The starting design is a 122-residue nanobody modelled against a HigA-family addiction module antidote protein from Oceanospirillaceae, or possibly one domain of it. No assay lies behind what follows: the structures and the outcomes are all computed.

Target: MQILANAPSVGDIIHELYLKPTHLSVEGAAELCGIPLEQFQRILDGSETIGYELSYKLAQGFKTSYTFWLHLAQDHQTESVTHTEPTSQDDSDVSN

Starting nanobody: QVQLVESGGGVVQAGGSLRLSCAASGSTSSILFMAWYRQAPGNVRRLVAAIVFSTGLINYEDSVRGRFTISRDNAENTVSLQMNSLKPEDTAIYYCNVLSRRRSSSDLGTSWGQGTQVTVSS

The two are predicted to dock like this:
Amino acid sequence: MQILANAPSVGDIIHELYLKPTHLSVEGAAELCGIPLEQFQRILDGSETIGYELSYKLAQGFKTSYTFWLHLAQDHQTESVTHTEPTSQDDSDVSN
Amino acid sequence: QVQLVESGGGVVQAGGSLRLSCAASGSTSSILFMAWYRQAPGNVRRLVAAIVFSTGLINYEDSVRGRFTISRDNAENTVSLQMNSLKPEDTAIYYCNVLSRRRSSSDLGTSWGQGTQVTVSS
């Protein structure tokens, strides 16, 4: 069972899951997502709010569902220790 | 430090199935996510699927969605990748990856398995 570690941030996931393992630059990732570089940097450092529009752009650039990013951001913002997983019924990327 | 043991690769005909496993040991309470990547000859390493441990959120690369299923067995700290309807383009070395929080720092650290070959023949 999961435990009380904080959910990773959207920036952590982008950096550690999508950039480092594939050697994609920050600039290249911003271009791939269609997000201006300054805004993308704010996404990475956690100072940009991740709503529907940005979730969609990240999904298009990284080939994911948009709900992955939206729920990841929501889980991180609740900070919590005891946060239960989102109950979304999105069509593809939600845990069974 | 987390150690990973991968298994399950092999040779299979197109349309067939394989199940990969990745068992984590060591400091497993600090794991943030586990993921499968693959790398075909002459290509960059690409994400296949990932699961975020704290929330259960799962991500698939579009080309495998509907064919591959990642799952986690919390009691055994094992993440599996069930690969159905395999195609020749799925031929690659598959790597398990874990991201964890280092114990005495705020740094995140990754560990990789050694890789397991999956070959899909036509």

Residues are numbered sequentially along each chain, not by an antibody scheme. The binder's F33 (CDR1), A50 (CDR2) and framework residues Y37 and L47 gather around target L17. Along CDR2, V52, L57 and N59 meet target F68 and its surroundings, while L99 and L108 in CDR3 reach target E16. Each variant is made from the best design so far, the working design, and compared with it.

Binder L99 in CDR3 rests against target E16. Does L99V sacrifice binding strength?

Prediction: No, strength improves. Valine keeps the E16 contact, the pose shifts, and binder F33 reaches target P8. The shorter side chain may let the surfaces settle together better. L99V enters the working design.

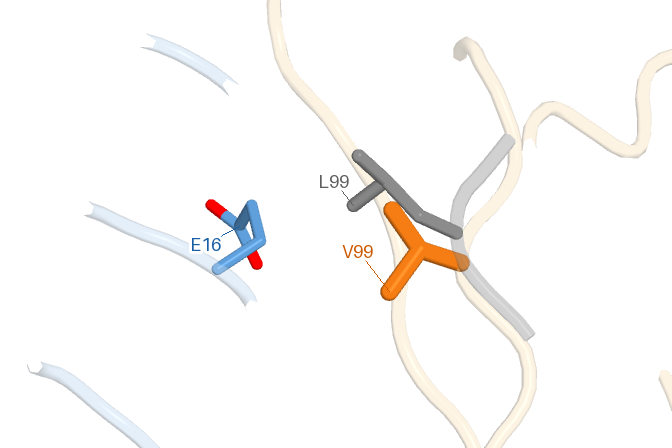
L99V beside target E16, with the old side chain in gray, the new one in orange and target residues in blue. Throughout, dashed lines are the polar contacts of just the one model drawn; only those that persist from model to model count as bonds in the text.

Binder L108, also in CDR3, lies against target D12 and E16. Judge L108F: does binding drop?

Prediction: No, it climbs. Phenylalanine touches the same residues, binder R101 forms a salt bridge with target D12, and F33 leaves P8. These contacts do not establish the cause of the gain. L108F is carried forward.

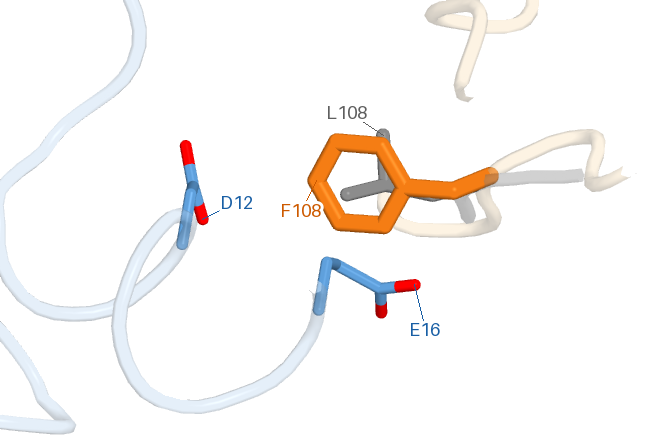
L108F with target D12 and E16.

Binder L57 in CDR2 nestles against target F68, H71 and L72. Is L57F any cause for worry?

Prediction: Yes, binding worsens sharply. The ring touches H71, L72 and D75 but misses F68, and the R101 salt bridge disappears. This helical patch probably suits leucine's shape better than a flat ring. L57 stays.

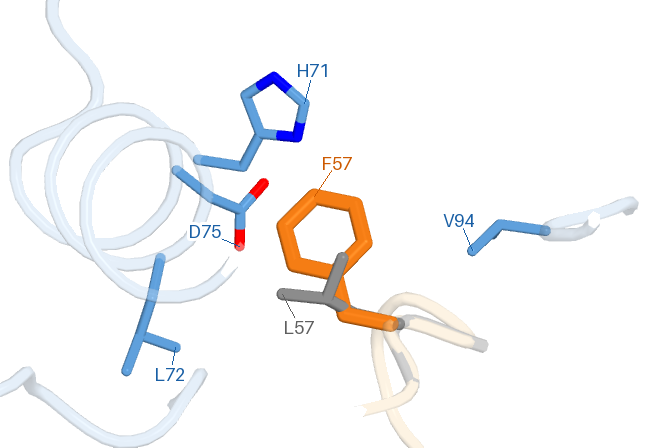
L57F near target H71, L72 and D75, with the old binder laid onto the new pose.

Binder F33 covers target I13, E16 and L17. Does F33Y hurt binding?

Prediction: Yes, it hurts. Tyrosine keeps those contacts and hydrogen-bonds to the E16 backbone, but binder V99 loses touch with E16. The new bond may not repay the cost of fitting a hydroxyl here, and the mutation is dropped.

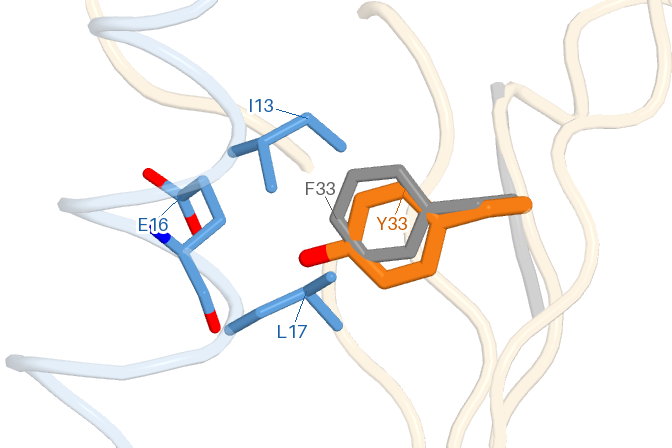
F33Y with target I13, E16 and L17.

Binder F53 in CDR2 has no lasting contact with the target. After F53V, does the nanobody bind more or less avidly?

Prediction: Apparently neither. Valine is also out of contact, which probably explains the tolerance, although binder L47 and A50 slip off target L17. The working design keeps F53.

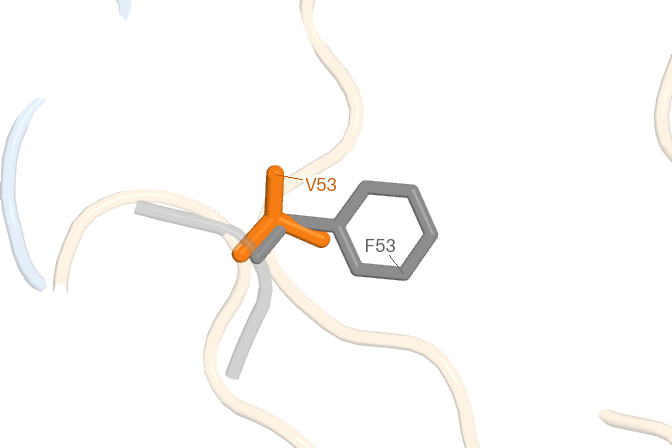
F53V, with no target residue close enough to draw.

Binder V99 sits against target E16. Would binding be better or worse after V99I?

Prediction: Worse. Isoleucine still meets E16 and F33 regains target P8, but L47 and A50 leave target L17 and the R101 salt bridge breaks. Like leucine, isoleucine may be a little too large here. V99 stays.

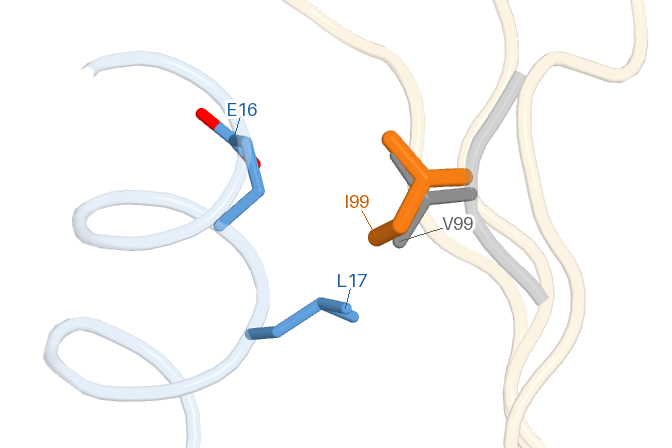
V99I with target E16 and L17.

Binder S29 in CDR1 makes no regular target contact, while V99 touches target E16. Does S29D/V99L sacrifice binding strength?

Prediction: Yes, strength is lost. D29 remains out of contact and L99 touches E16. The loss fits the earlier preference for valine, though S29D may contribute. Neither mutation is kept.

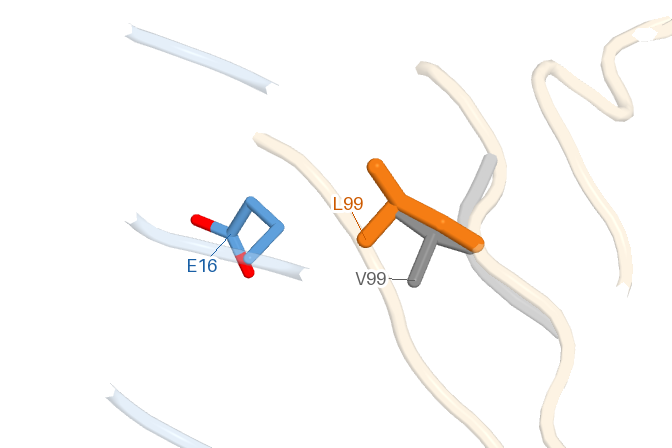
The V99L mutation of this pair, beside target E16.

Binder N59 in CDR2 hydrogen-bonds to target Y18 and leans on T64 and F68. Judge N59Y: does binding drop?

Prediction: Yes, steeply. Tyrosine retains the T64 and F68 contacts but loses the bond to Y18, and a backbone hydrogen bond between binder D62 and target K63 also goes. A compact amide seems to fit where a long ring disturbs the polar pairing. N59 stays.

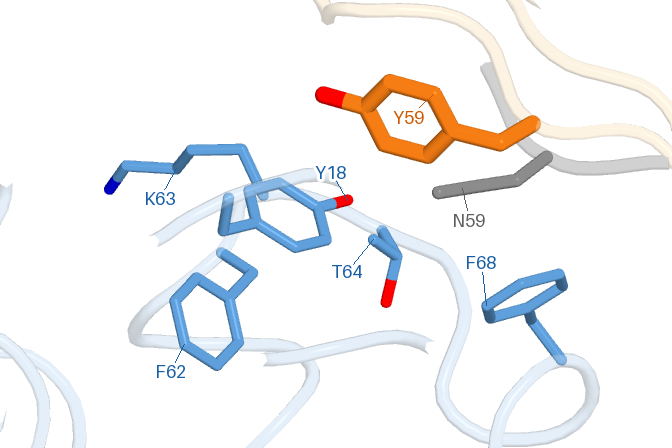
N59Y among target Y18, K63, T64 and F68.

Binder L57 contacts target F68, H71 and L72. Should L57W worry us?

Prediction: Yes, binding becomes much weaker. Tryptophan touches F68 and H71 and hydrogen-bonds to D75, but loses L72. As with phenylalanine, a ring appears unable to reproduce leucine's fit. The variant is set aside.

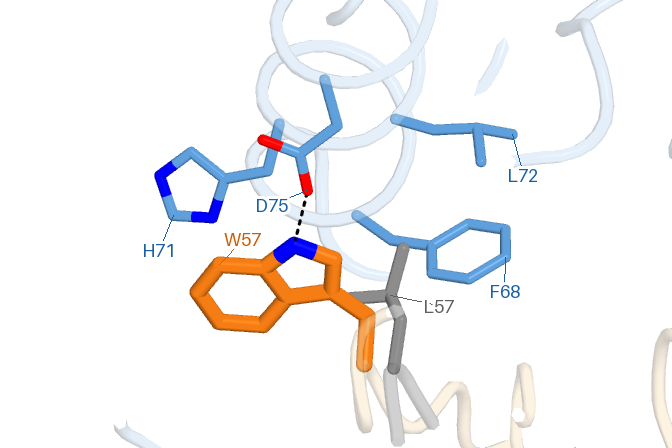
L57W with target F68, H71, L72 and D75.

In the binder's CDR2, T55 touches target D75, and L57 lies on F68, H71 and L72. Does T55L/L57E hurt binding?

Prediction: Yes, badly. L55 still meets D75, but E57 gives up leucine's contacts and brings a negative charge near that aspartate. Lost packing and repulsion are plausible causes, though the two mutations' effects cannot be separated. Both are discarded.

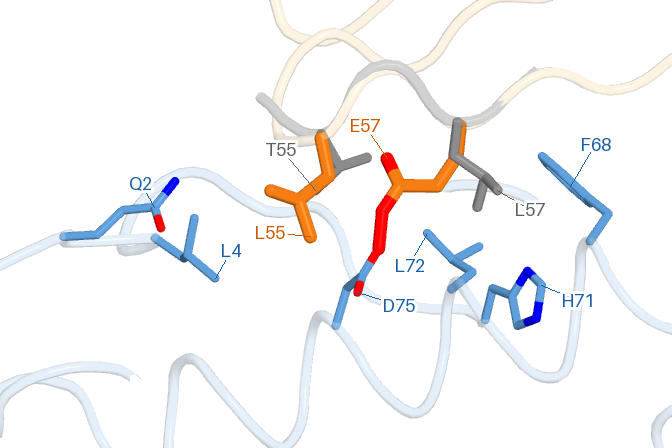
T55L/L57E near target F68, H71, L72 and D75.

Binder F108 rests on target D12 and E16. After F108R, is binding more or less avid?

Prediction: It looks unchanged. Arginine finds no stable partner despite the nearby acids, the R101 salt bridge is lost, and F33 picks up target P8. Neither the ring nor the bridge appears essential. F108 remains.

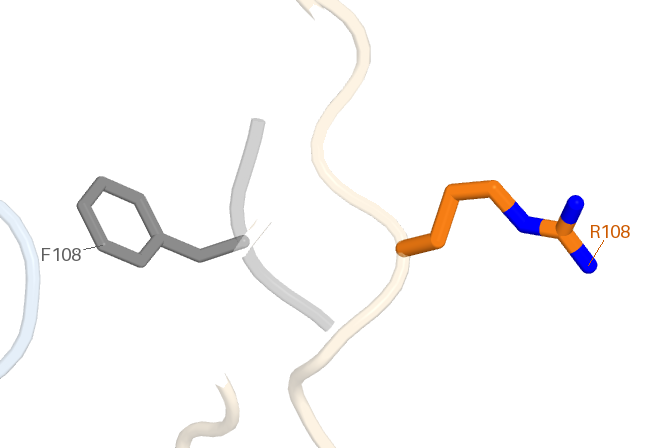
F108R, with the old binder laid onto the new pose and no target residue close enough to draw.

Binder F33 spans target I13, E16 and L17. Would binding be better or worse after F33A?

Prediction: Neither, it should be similar. Alanine only grazes L17, binder Y37 and A50 lose their packing there, and the R101 salt bridge goes. However, binder L32 reaches target P8 and R101 hydrogen-bonds to the backbone of target N6, which may compensate. F33A is not adopted.

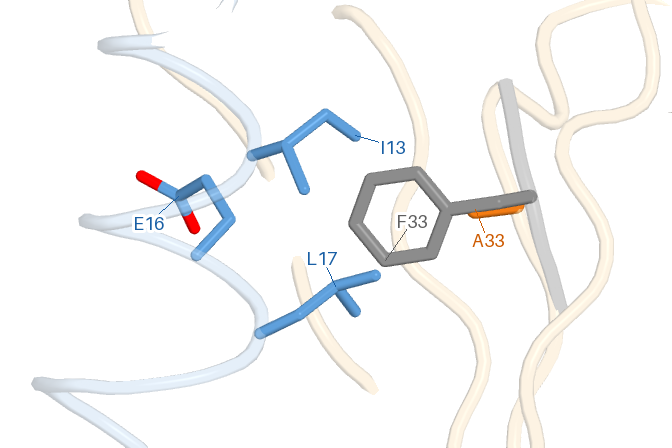
F33A with target I13, E16 and L17.

Binder F108 contacts target D12 and E16. Does F108D sacrifice binding strength?

Prediction: No, strength is about preserved. Aspartate merely brushes target K20, to which binder T110 now hydrogen-bonds, and F33 reaches target P8. The R101 salt bridge and the L47 and A50 contacts with target L17 disappear. Position 108 seems to tolerate either charge by letting it sit away from the acids. The working design is unchanged.

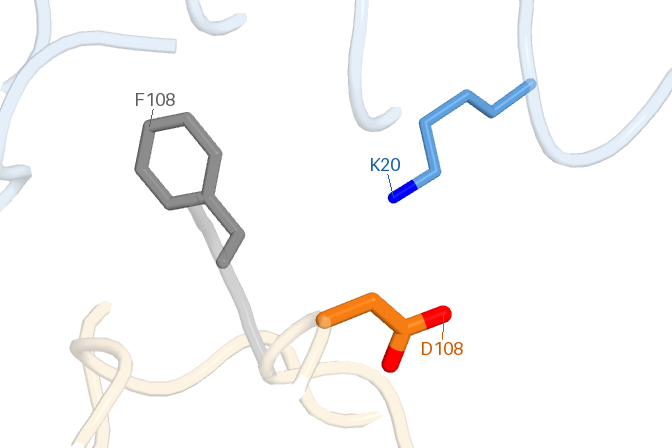
F108D near target K20, with the old binder laid onto the new pose.

Binder L32 in CDR1 skims target N6, and T110 in CDR3 skims target E16. Judge L32Y/T110K: does binding drop?

Prediction: Yes, by a large margin. Y32 meets N6 and P8 and hydrogen-bonds to the backbone of target A5, while K110 finds no partner. The pose shifts, L47 and A50 leave target L17, and the R101 salt bridge breaks. Either mutation could be behind a less favorable seating, and neither is kept.

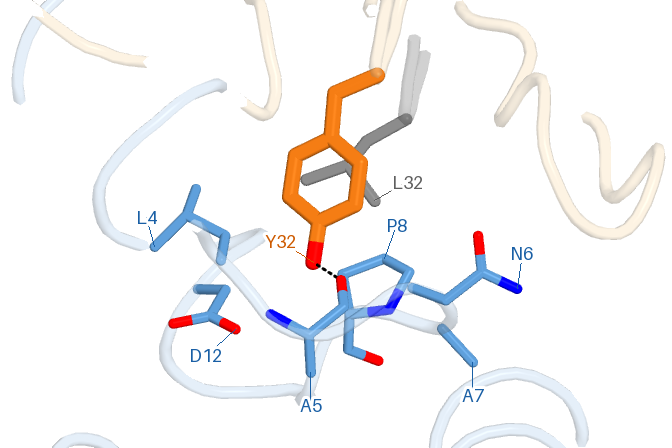
The L32Y mutation of this pair, near target A5, N6 and P8.

Binder I58 in CDR2 makes only glancing contact with target F68. Is there reason to worry about I58W?

Prediction: Yes, binding worsens. Tryptophan reaches D93, S95 and N96 in the target's tail, and F33 meets target P8. The pose shifts, losing the D62 backbone bond and the R101 salt bridge. A polar, probably flexible tail may offer little in exchange. I58 stays.

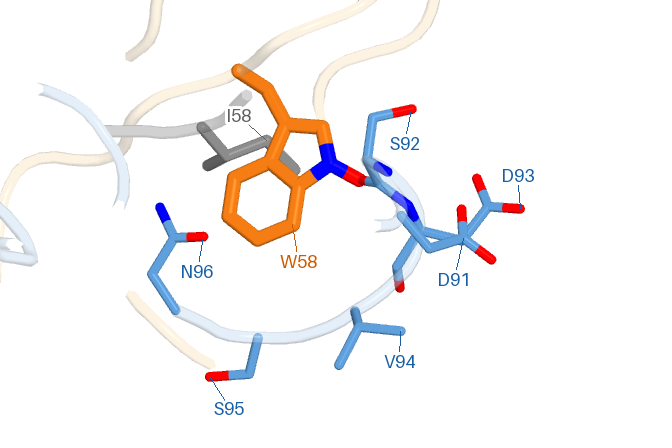
I58W beside target D93, S95 and N96.

Binder A35 in CDR1 just reaches target L17, and V52 in CDR2 touches target P8. Does A35L/V52W hurt binding?

Prediction: Yes, it hurts. L35 presses on L17, and W52 spreads over target A7, P8, L72 and D75. In the shifted pose, binder E61 and R101 gain contacts, but Y37 and L47 lose their packing on L17 and F33 leaves target E16. The combined bulk may displace established contacts, so the pair is dropped.

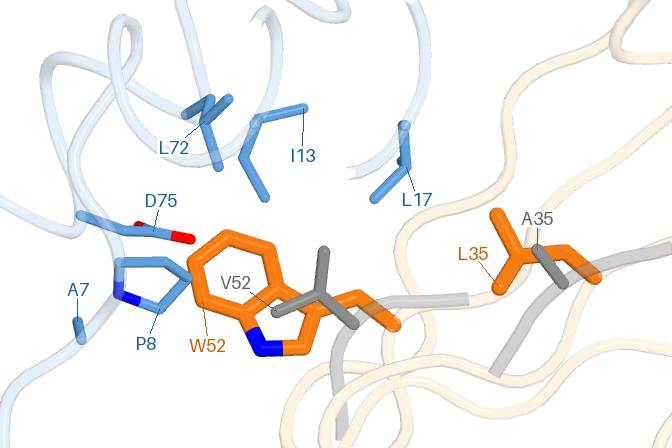
A35L/V52W with target A7, P8, L17, L72 and D75.

Binder F33 lies across target I13, E16 and L17. After F33Q, does the nanobody bind more or less avidly?

Prediction: Far less avidly, it seems. Glutamine retains only L17. Since alanine is tolerated, losing the ring cannot be the whole explanation; a long polar side chain may be costly against this largely nonpolar patch. F33Q is not kept.

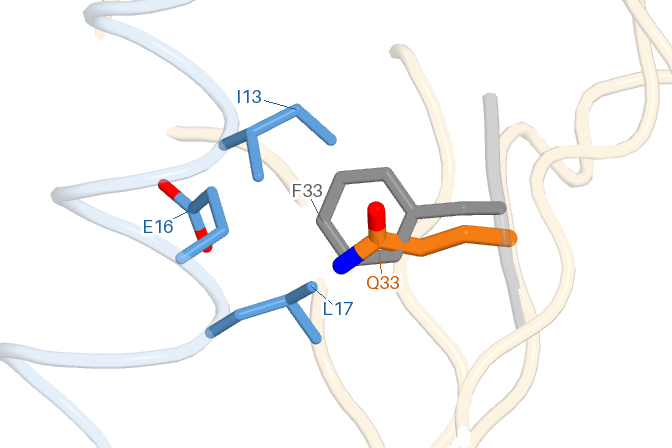
F33Q with target I13, E16 and L17.

Binder L57 sits against target F68, H71 and L72. Would binding be better or worse after L57M?

Prediction: Worse, though less severely than with the rings. Methionine reaches the same residues, while the R101 salt bridge is lost. Its flexible, unbranched chain may fill the site less snugly. Leucine stays.

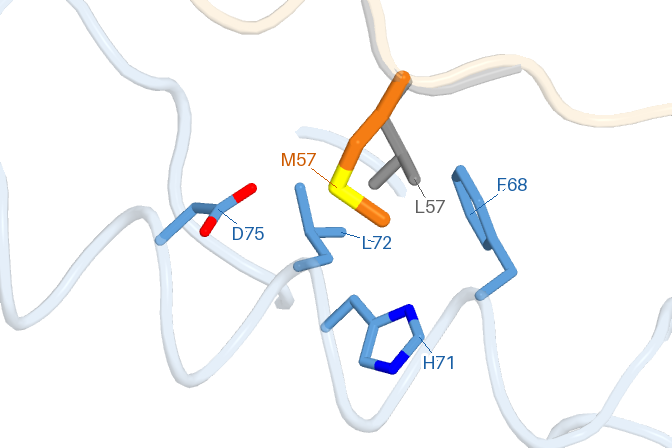
L57M with target F68, H71, L72 and D75.

Binder F33 touches target I13, E16 and L17, and V52 touches target P8. Does F33S/V52I sacrifice binding strength?

Prediction: No, strength improves. Serine only grazes L17, and Y37 and A50 lose their packing on it, but I52 reaches both P8 and I13, and binder L32 joins it on P8. Isoleucine may take over space vacated by the ring, though neither mutation is tested alone. Both enter the working design.

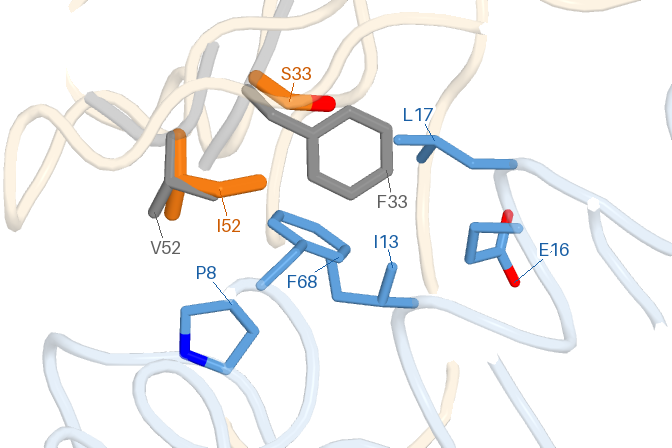
F33S/V52I with target P8, I13, E16, L17 and F68.

The best design overall is F33S/V52I/L99V/L108F. It is predicted to bind far better than the starting nanobody, and its interface is modelled with confidence.

Final nanobody: QVQLVESGGGVVQAGGSLRLSCAASGSTSSILSMAWYRQAPGNVRRLVAAIIFSTGLINYEDSVRGRFTISRDNAENTVSLQMNSLKPEDTAIYYCNVVSRRRSSSDFGTSWGQGTQVTVSS

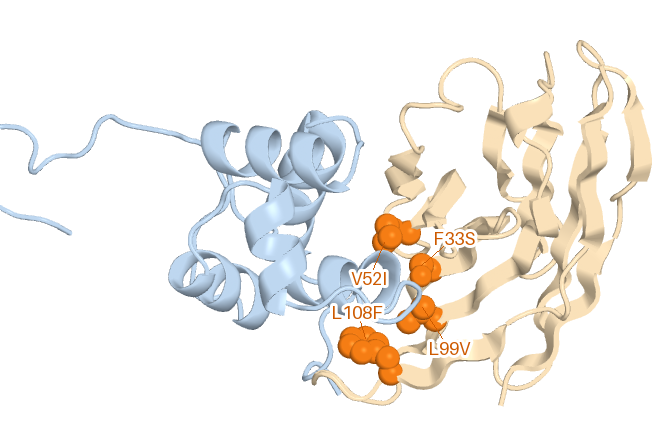
The final complex, with the target in pale blue, the binder in pale orange and the side chains that differ from the start as orange spheres.

For this target, the predictions favor closely fitted side chains of modest size. The clearest preferences are for binder leucine 57 on target F68, H71 and L72, and asparagine 59 hydrogen-bonded to target Y18. Valine is favored at 99 against target E16. Serine 33 works together with isoleucine 52, which covers target P8 and I13. Position 108 is more forgiving: phenylalanine outdoes leucine, but charged residues do about as well as phenylalanine.

The binder's framework supports these contacts throughout, with Y37, L47 and W112 around target L17, Y18 and P21, and D62 against target K63. The predictions argue against rings at 57 or 59, tryptophan at 58, tyrosine or glutamine at 33, and larger side chains at 99. Less certainly, they disfavor an acid near target D75 and added bulk at 35 and 52 together. An extra contact or hydrogen bond often fails to improve predicted binding, so the fit of the whole interface is the better guide.